Editing a nanobody against a bacterial DUF6434 domain-containing protein

The target, a bacterial DUF6434 domain-containing protein: MEKFDWHKNPIDDYTIITDSYKTTQNVRRYFKSKFGESFKFDRTFMDWMKNATGLTMADAAQEWIRRQASK

The starting binder, a nanobody: QVQLVETGGGLVQAGGSLRLSCVASGGISSIRSVGWFRQAPGKERDFVAGIRWDGGNAYYQDSVKGRFTISRDNAKNTVYLQMNSLKPEDTAVYYCKAASRGFGRKSDYGTVWGRGTLVTVSS

Modelled complex:
Amino acid sequence: MEKFDWHKNPIDDYTIITDSYKTTQNVRRYFKSKFGESFKFDRTFMDWMKNATGLTMADAAQEWIRRQASK
Amino acid sequence: QVQLVETGGGLVQAGGSLRLSCVASGGISSIRSVGWFRQAPGKERDFVAGIRWDGGNAYYQDSVKGRFTISRDNAKNTVYLQMNSLKPEDTAVYYCKAASRGFGRKSDYGTVWGRGTLVTVSS
Repeated sequence: MEKFDWHKNPIDDYTIITDSYKTTQNVRRYFKSKFGESFKFDRTFMDWMKNATGLTMADAAQEWIRRQASK
Repeated sequence: QVQLVETGGGLVQAGGSLRLSCVASGGISSIRSVGWFRQAPGKERDFVAGIRWDGGNAYYQDSVKGRFTISRDNAKNTVYLQMNSLKPEDTAVYYCKAASRGFGRKSDYGTVWGRGTLVTVSS
């Protein structure tokens, strides 16, 4: 079917976050490629991702940067 | 800089159809995906449908699957949202959003929103 497979499909900056989004190792690899191997989700960012349907993965990366700046 | 204009909104009876257009101008070669969102009064903006420029893959919120179709016409630099079997709960201002490689001088990523078009579905 035409669903995005969050476990296997390639993720790039323009990947649209769908309602089937899961925080998978594939997703973690995307963020580690952006921010380094030390990247870790926290609970609040995980929750934000689940409500980010329609935004892109690069939008999510920018939100993570914003959250780090406000700590 | 990419600019987006939505057209095609209006008043329609429940069960009817509308086609929305999102016309892109400016740095259109940089567009990589486009999404449609909607905002009903007093609610947050919700995702409706999105399409990737490469490969043309389309994605839909579950509530619109089978009723709405997103498509693009490269010759006209336009993304369409065909809305069939409309319901009163589809009433909202509809916005398109483009995700692009870098707007401005040094950004690797950028987004732009249109100003919206109102869709009203009467019972």

The site consists of the target's loops around Asp12 to Asp19 and Thr53 to Thr56, its N-terminal stretch, and a helical patch carrying Ala58, Asp59 and Gln62. The nanobody meets it with its three binding loops, CDR1 to CDR3, and part of its framework. Numbering is sequential along each chain, and residues belong to the binder unless marked as the target's. All structures and binding effects here are computed predictions, not laboratory measurements. Each design is made from the baseline, the best design so far, and compared with it.

Q: The first design changes arginine 32 to tyrosine in CDR1 and arginine 52 to tyrosine in CDR2. Both arginines rest against target Tyr14, and Arg52 also forms a salt bridge with target Asp12 and a hydrogen bond with target Thr15. Does predicted binding match, exceed or fall short of the baseline's?

A: It falls far short, and no reliable binding arrangement emerges. Neutral tyrosine cannot replace the salt bridge, a plausible cause, though either edit could be responsible.

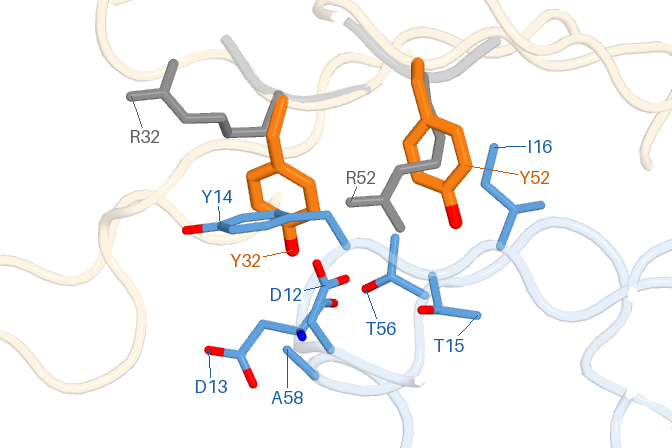
Arginines 32 and 52 to tyrosine, overlaid on the baseline's pose near target Asp12, Tyr14 and Thr15, with old side chains gray, new ones orange and target residues blue. Throughout, dashed lines are the polar contacts of just the one model drawn; the text follows the consensus of the predictions, so the two can differ.

Q: Ser33 in CDR1 touches target Ile16, while Arg52 pairs with target Asp12. Does changing serine 33 to arginine and arginine 52 to phenylalanine hurt or help predicted binding?

A: It hurts greatly, and the binder cannot be placed with confidence. The missing charge at 52 or crowding at 33 could explain this.

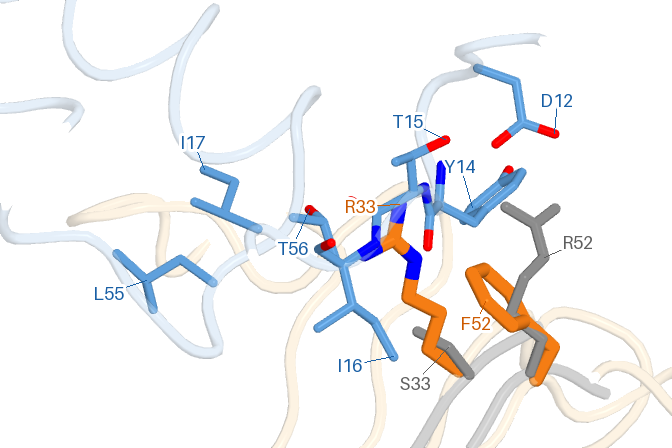
Serine 33 to arginine and arginine 52 to phenylalanine, overlaid on the baseline's pose near target Asp12, Tyr14 and Ile16.

Q: Ser33 lies against target Ile16, which Gly50 in CDR2 only grazes. Does changing serine 33 to aspartate and glycine 50 to alanine make a better predicted binder?

A: No, a far worse one, with no dependable pose. A charge beside the nonpolar isoleucine may be costly, or position 50 may lack room for a methyl group.

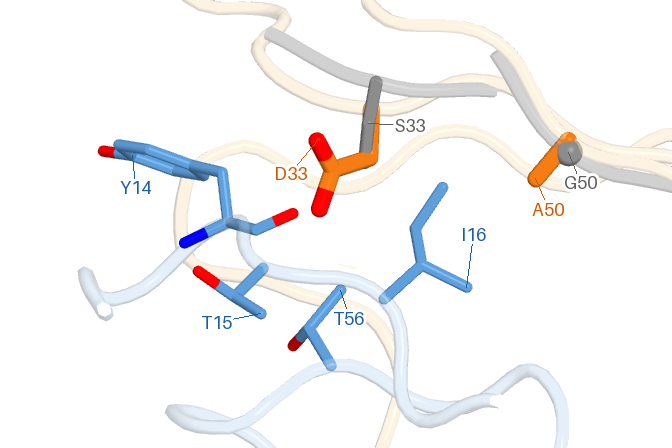
Serine 33 to aspartate and glycine 50 to alanine, overlaid on the baseline's pose near target Tyr14 and Ile16.

Q: This design changes serine 33 to threonine, beside target Ile16, and arginine 52 to glycine, where the arginine reaches target Asp12, Tyr14 and Thr15. Does modelled binding match, exceed or fall short of the baseline's?

A: It falls far short, leaving the complex uncertain. Threonine is a modest change, so deleting the arginine side chain is the likelier cause, although the pair cannot prove it.

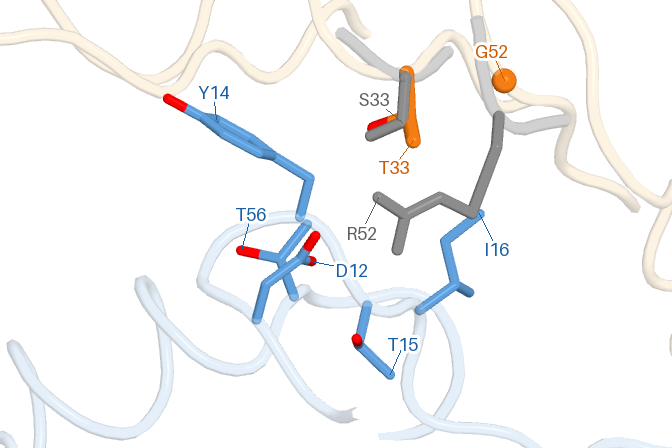
Serine 33 to threonine and arginine 52 to glycine, overlaid on the baseline's pose near target Asp12, Tyr14 and Ile16.

Q: Ser33 contacts target Ile16. Does changing serine 33 to valine alone hurt or help predicted binding?

A: It helps, and Val33 enters the baseline. The binder shifts, setting the valine against target Tyr14. Tyr59 gains contact with target Thr15, and Gln61 hydrogen-bonds to the backbone of target Asp19. Meanwhile Lys97 loses its salt bridge to target Asp59, and Tyr109 loses its contact with target Tyr14 and hydrogen bond to target Thr56. A compact nonpolar side chain probably suits this hydrophobic patch better than serine's hydroxyl.

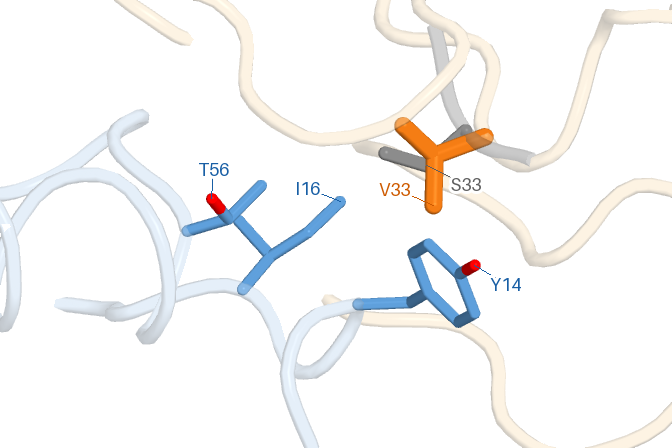
Serine 33 to valine, with target Tyr14, Ile16 and Thr56.

Q: Arg32 leans on target Tyr14, while Gly102 in CDR3 has no consistent partner on the target. Does changing arginine 32 to threonine and glycine 102 to alanine make a better predicted binder?

A: No, a much worse one, without a trustworthy pose. Threonine may be too short to cover the tyrosine ring, or CDR3 may need glycine's flexibility.

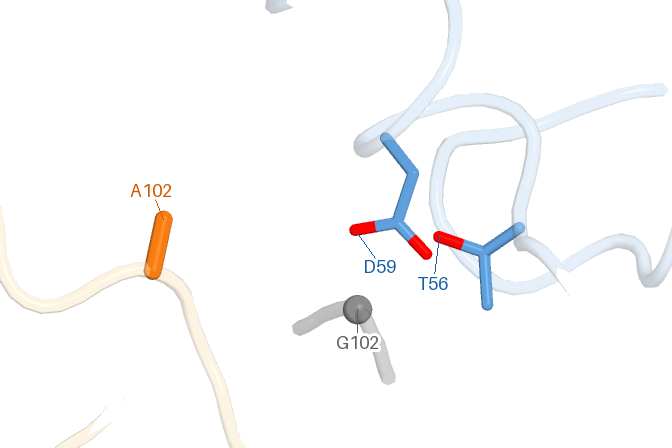
Glycine 102 to alanine, overlaid on the baseline's pose near target Thr56 and Asp59.

Q: Tyr59 in CDR2 spans the target's Phe4, Thr15, Ile16 and Thr18, and Ser100 in CDR3 brushes target Tyr14. After changing tyrosine 59 to glutamate and serine 100 to leucine, does predicted binding match, exceed or fall short of the baseline's?

A: It falls short. In a shifted pose, Glu59 keeps only the target's Ile16 and Thr18, and Leu100 finds no lasting contact. Lys97 regains its salt bridge, but Gln61 leaves target Asp19 and Phe47 leaves target Ile16. Trading a broad ring for a charge on this partly nonpolar surface may be the main cost.

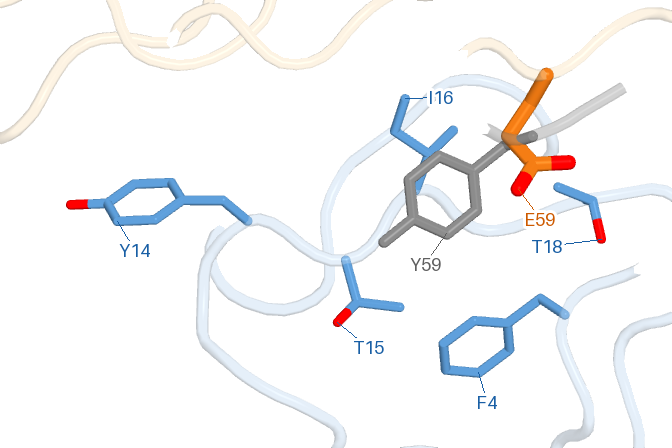
Tyrosine 59 to glutamate, with target Phe4, Thr15, Ile16 and Thr18.

Q: In the baseline, Lys97 in CDR3 makes no stable target contact. Does changing lysine 97 to arginine hurt or help computed binding?

A: It helps, and Arg97 joins Val33 in the baseline. The arginine forms a salt bridge with target Asp59, probably because its longer reach and forked tip engage the carboxylate more easily. As the binder shifts, Val33 meets target Thr56, Tyr109 returns to target Tyr14, and Arg52 hydrogen-bonds to that residue's backbone. Phe47 and Tyr59 give up some packing.

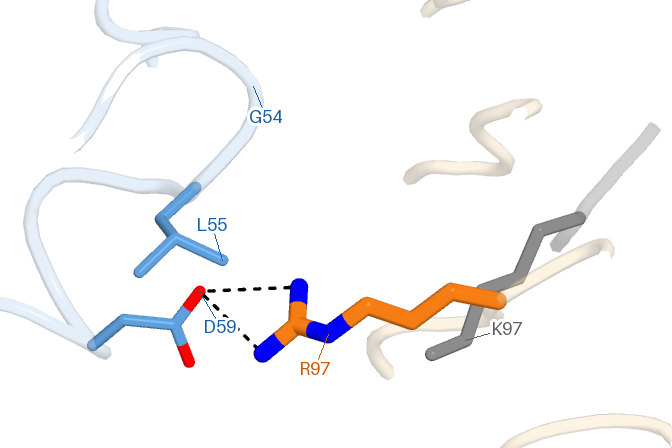
Lysine 97 to arginine, with target Gly54, Leu55 and Asp59.

Q: Arg32 touches target Tyr14, and Arg97 pairs with target Asp59. Does changing arginine 32 to tryptophan and arginine 97 to glycine make a better predicted binder?

A: No, a far worse one. The pose moves, and Trp32 spreads over the target's Asp13, Tyr14 and Ala58. The salt bridge at 97 disappears, as do Arg52's hydrogen bond to target Tyr14 and Tyr109's contact with it. The wider packing seems unable to repay these losses, though neither edit is tested alone.

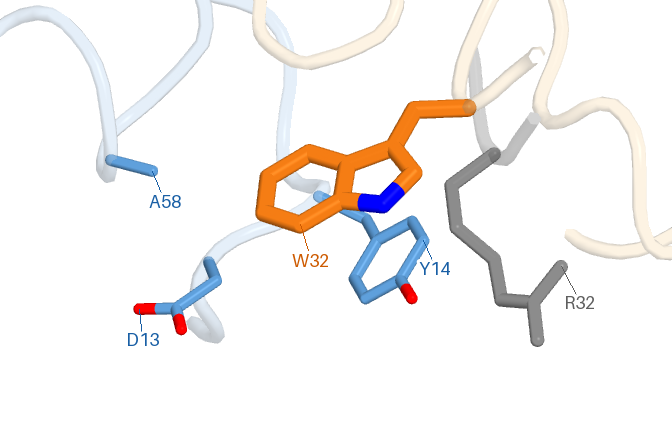
Arginine 32 to tryptophan, with target Asp13, Tyr14 and Ala58.

Q: In CDR3, Phe103 has no regular target contact and Thr111 just grazes target Asp59. After changing phenylalanine 103 to serine and threonine 111 to valine, does predicted binding match, exceed or fall short of the baseline's?

A: It exceeds it, and both edits are carried forward. Neither new residue gains a contact. Elsewhere, Asp54 approaches the similarly charged target Asp12, and Tyr109 leaves target Gln62. The contacts do not explain the gain, and neither edit can take sole credit.

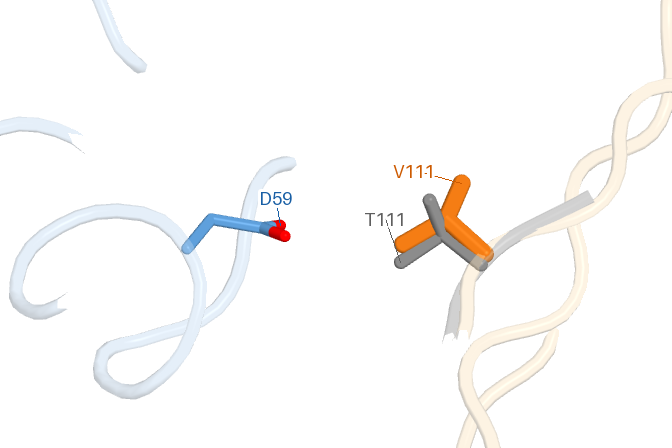
Threonine 111 to valine, with target Asp59.

Q: In CDR3, Ala99 lightly touches target Thr56. Tyr109 lies against the target's Tyr14, Ala58 and Asp59 and hydrogen-bonds to its Thr56 and Asp59. Does changing alanine 99 to asparagine and tyrosine 109 to lysine hurt or help predicted binding?

A: It hurts. Asn99 hydrogen-bonds to the target's Thr56 and Asp59, and Gly102's backbone to target Tyr14, but Lys109 holds no steady contact. The new bonds probably cannot make up for the ring's packing.

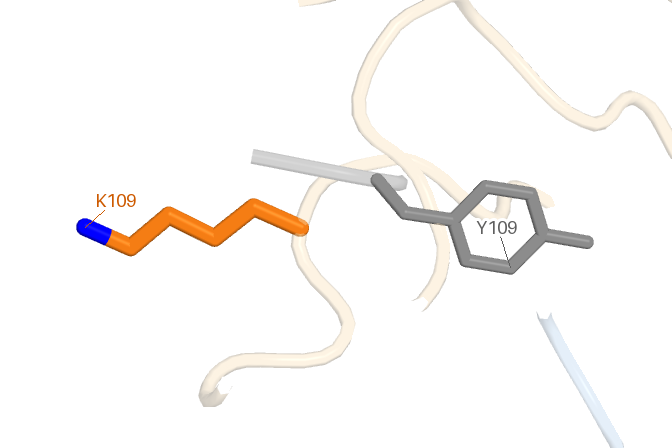
Tyrosine 109 to lysine, with the old binder overlaid on the new pose.

Q: Tyr109 links target Tyr14 with the region around target Asp59. Does changing tyrosine 109 to arginine alone make a better predicted binder?

A: No, a worse one. Gly102's backbone again bonds to target Tyr14, but Arg109, like lysine, finds no consistent partner. This suggests that tyrosine's ring and hydroxyl matter more here than a charge complementary to target Asp59.

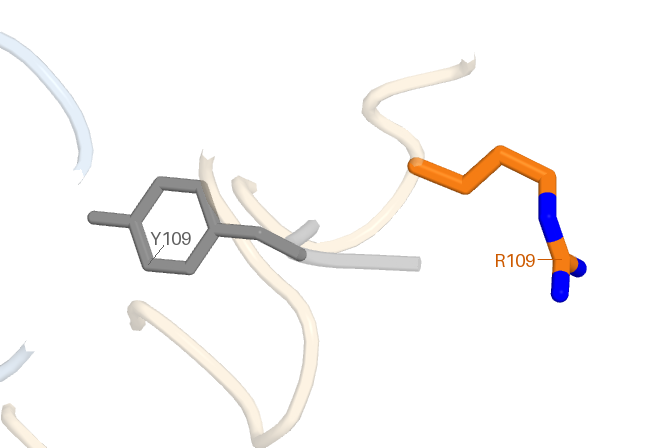
Tyrosine 109 to arginine, with the old binder overlaid on the new pose.

Q: Asn57 in CDR2 has no persistent target contact. After changing asparagine 57 to tyrosine, does modelled binding match, exceed or fall short of the baseline's?

A: It falls short. Tyr57 merely brushes target Glu2, and Asp54 is no longer close to target Asp12. Neither change accounts for the decline.

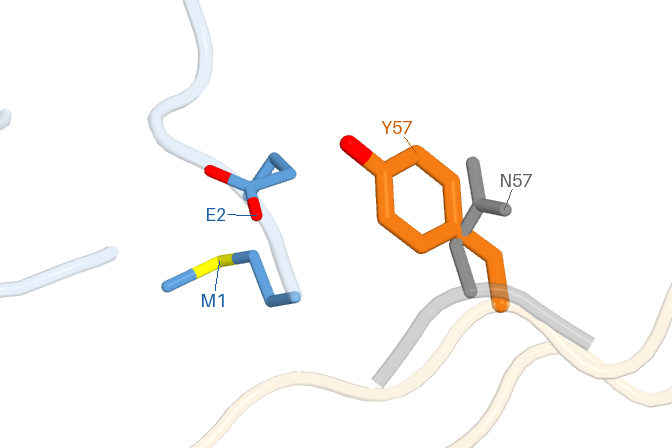
Asparagine 57 to tyrosine, with target Met1 and Glu2.

Q: Arg32 rests on target Tyr14. Does changing arginine 32 to histidine hurt or help predicted binding?

A: Neither: the result is about the same, and the baseline keeps Arg32. His32 also rests on target Tyr14, suggesting that packing matters more here than charge. Arg101 gains a salt bridge to target Asp13 and a hydrogen bond to target Tyr14, perhaps offset by its approach to the positive target Lys34.

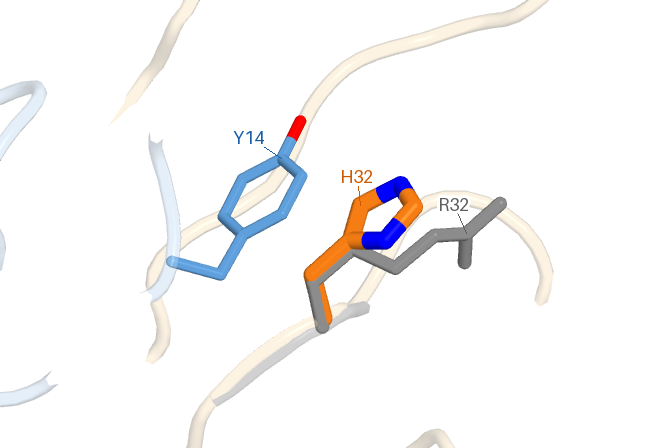
Arginine 32 to histidine, with target Tyr14.

Q: Gly50 makes only glancing contact with target Ile16. Does changing glycine 50 to histidine make a better predicted binder?

A: No, a far worse one, with no convincing placement on the target. There is probably little room for a side chain here, which also fits the earlier design containing Ala50.

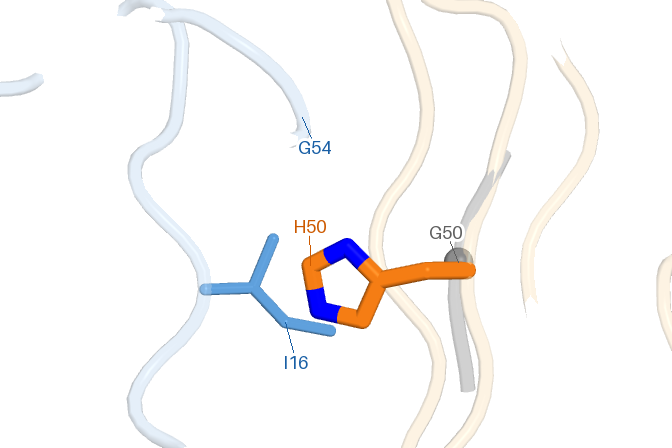
Glycine 50 to histidine, overlaid on the baseline's pose near target Ile16 and Gly54.

Q: Arg52 forms a salt bridge with target Asp12, lies against target Tyr14 and hydrogen-bonds to its backbone. After changing arginine 52 to histidine, does predicted binding match, exceed or fall short of the baseline's?

A: It falls short. His52 trades all those interactions for contact with target Ile16. Shorter and mostly neutral, histidine likely lacks the needed combination of reach and charge, as do tyrosine, phenylalanine and glycine.

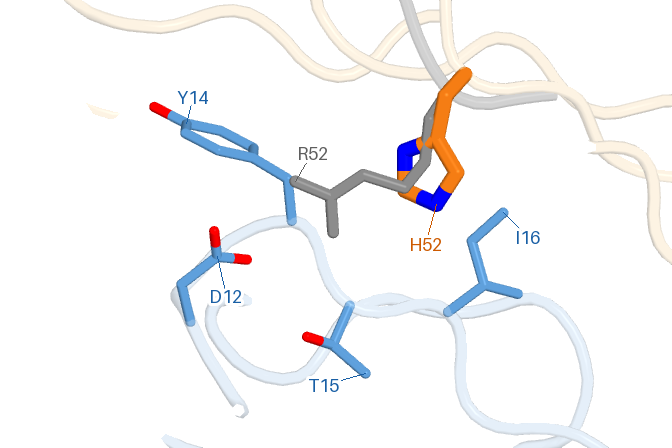
Arginine 52 to histidine, with target Asp12, Tyr14 and Ile16.

Q: Arg52 pairs with target Asp12, and Arg97 with target Asp59. Does changing arginine 52 to tyrosine and arginine 97 to valine hurt or help computed binding?

A: It hurts severely, and no reliable complex emerges. Removing both salt bridges is the likely reason, though their separate shares are unknown.

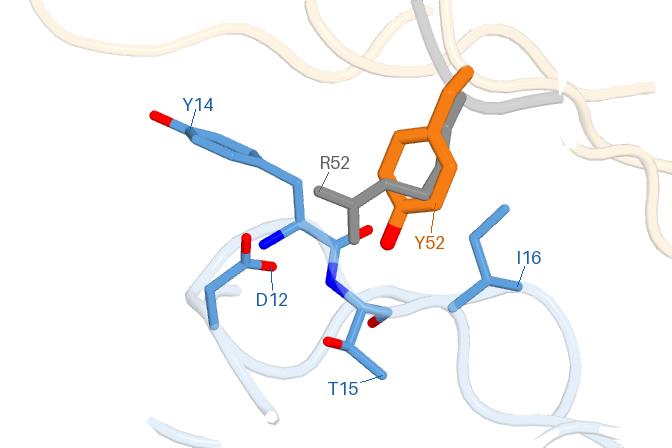
Arginine 52 to tyrosine, overlaid on the baseline's pose near target Asp12 and Tyr14.

The best design overall changes serine 33 to valine, lysine 97 to arginine, phenylalanine 103 to serine and threonine 111 to valine. It is predicted to bind far better than the starting nanobody, with a confidently modelled interface.

Its sequence: QVQLVETGGGLVQAGGSLRLSCVASGGISSIRVVGWFRQAPGKERDFVAGIRWDGGNAYYQDSVKGRFTISRDNAKNTVYLQMNSLKPEDTAVYYCRAASRGSGRKSDYGVVWGRGTLVTVSS

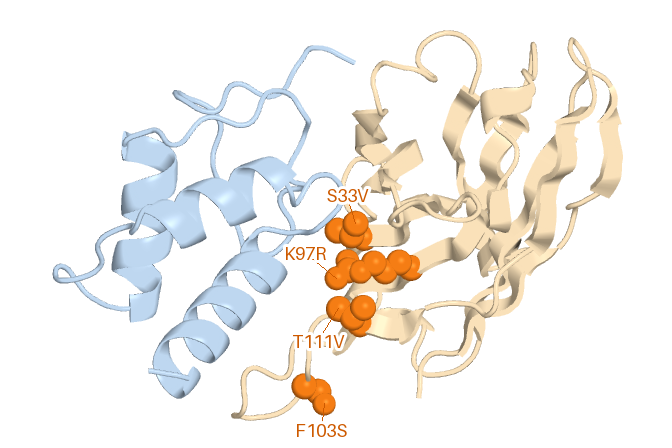
The whole final complex, with the target pale blue, the binder pale orange and side chains that differ from the start as orange spheres.

Against this target, the predictions favor arginines at 52 and 97 to reach the target's Asp12 and Asp59, and a compact nonpolar valine at 33 among its Tyr14, Ile16 and Thr56. They favor tyrosine at 109, which combines packing with hydrogen bonds to the target's Thr56 and Asp59, and less certainly at 59, over its Ile16 and Thr18. Either arginine or histidine at 32 can cover target Tyr14. Framework Phe37 and Phe47 cover the target's Thr53 to Leu55, though no edit tests them, and Ser103 with Val111 helps for reasons that remain unclear.

The predictions argue against bulk at 50, tyrosine at 57, long positive side chains at 109, and giving up either salt bridge. Although the site is acidic, positive charge is expected to help mainly where the side chain is placed to reach a carboxylate.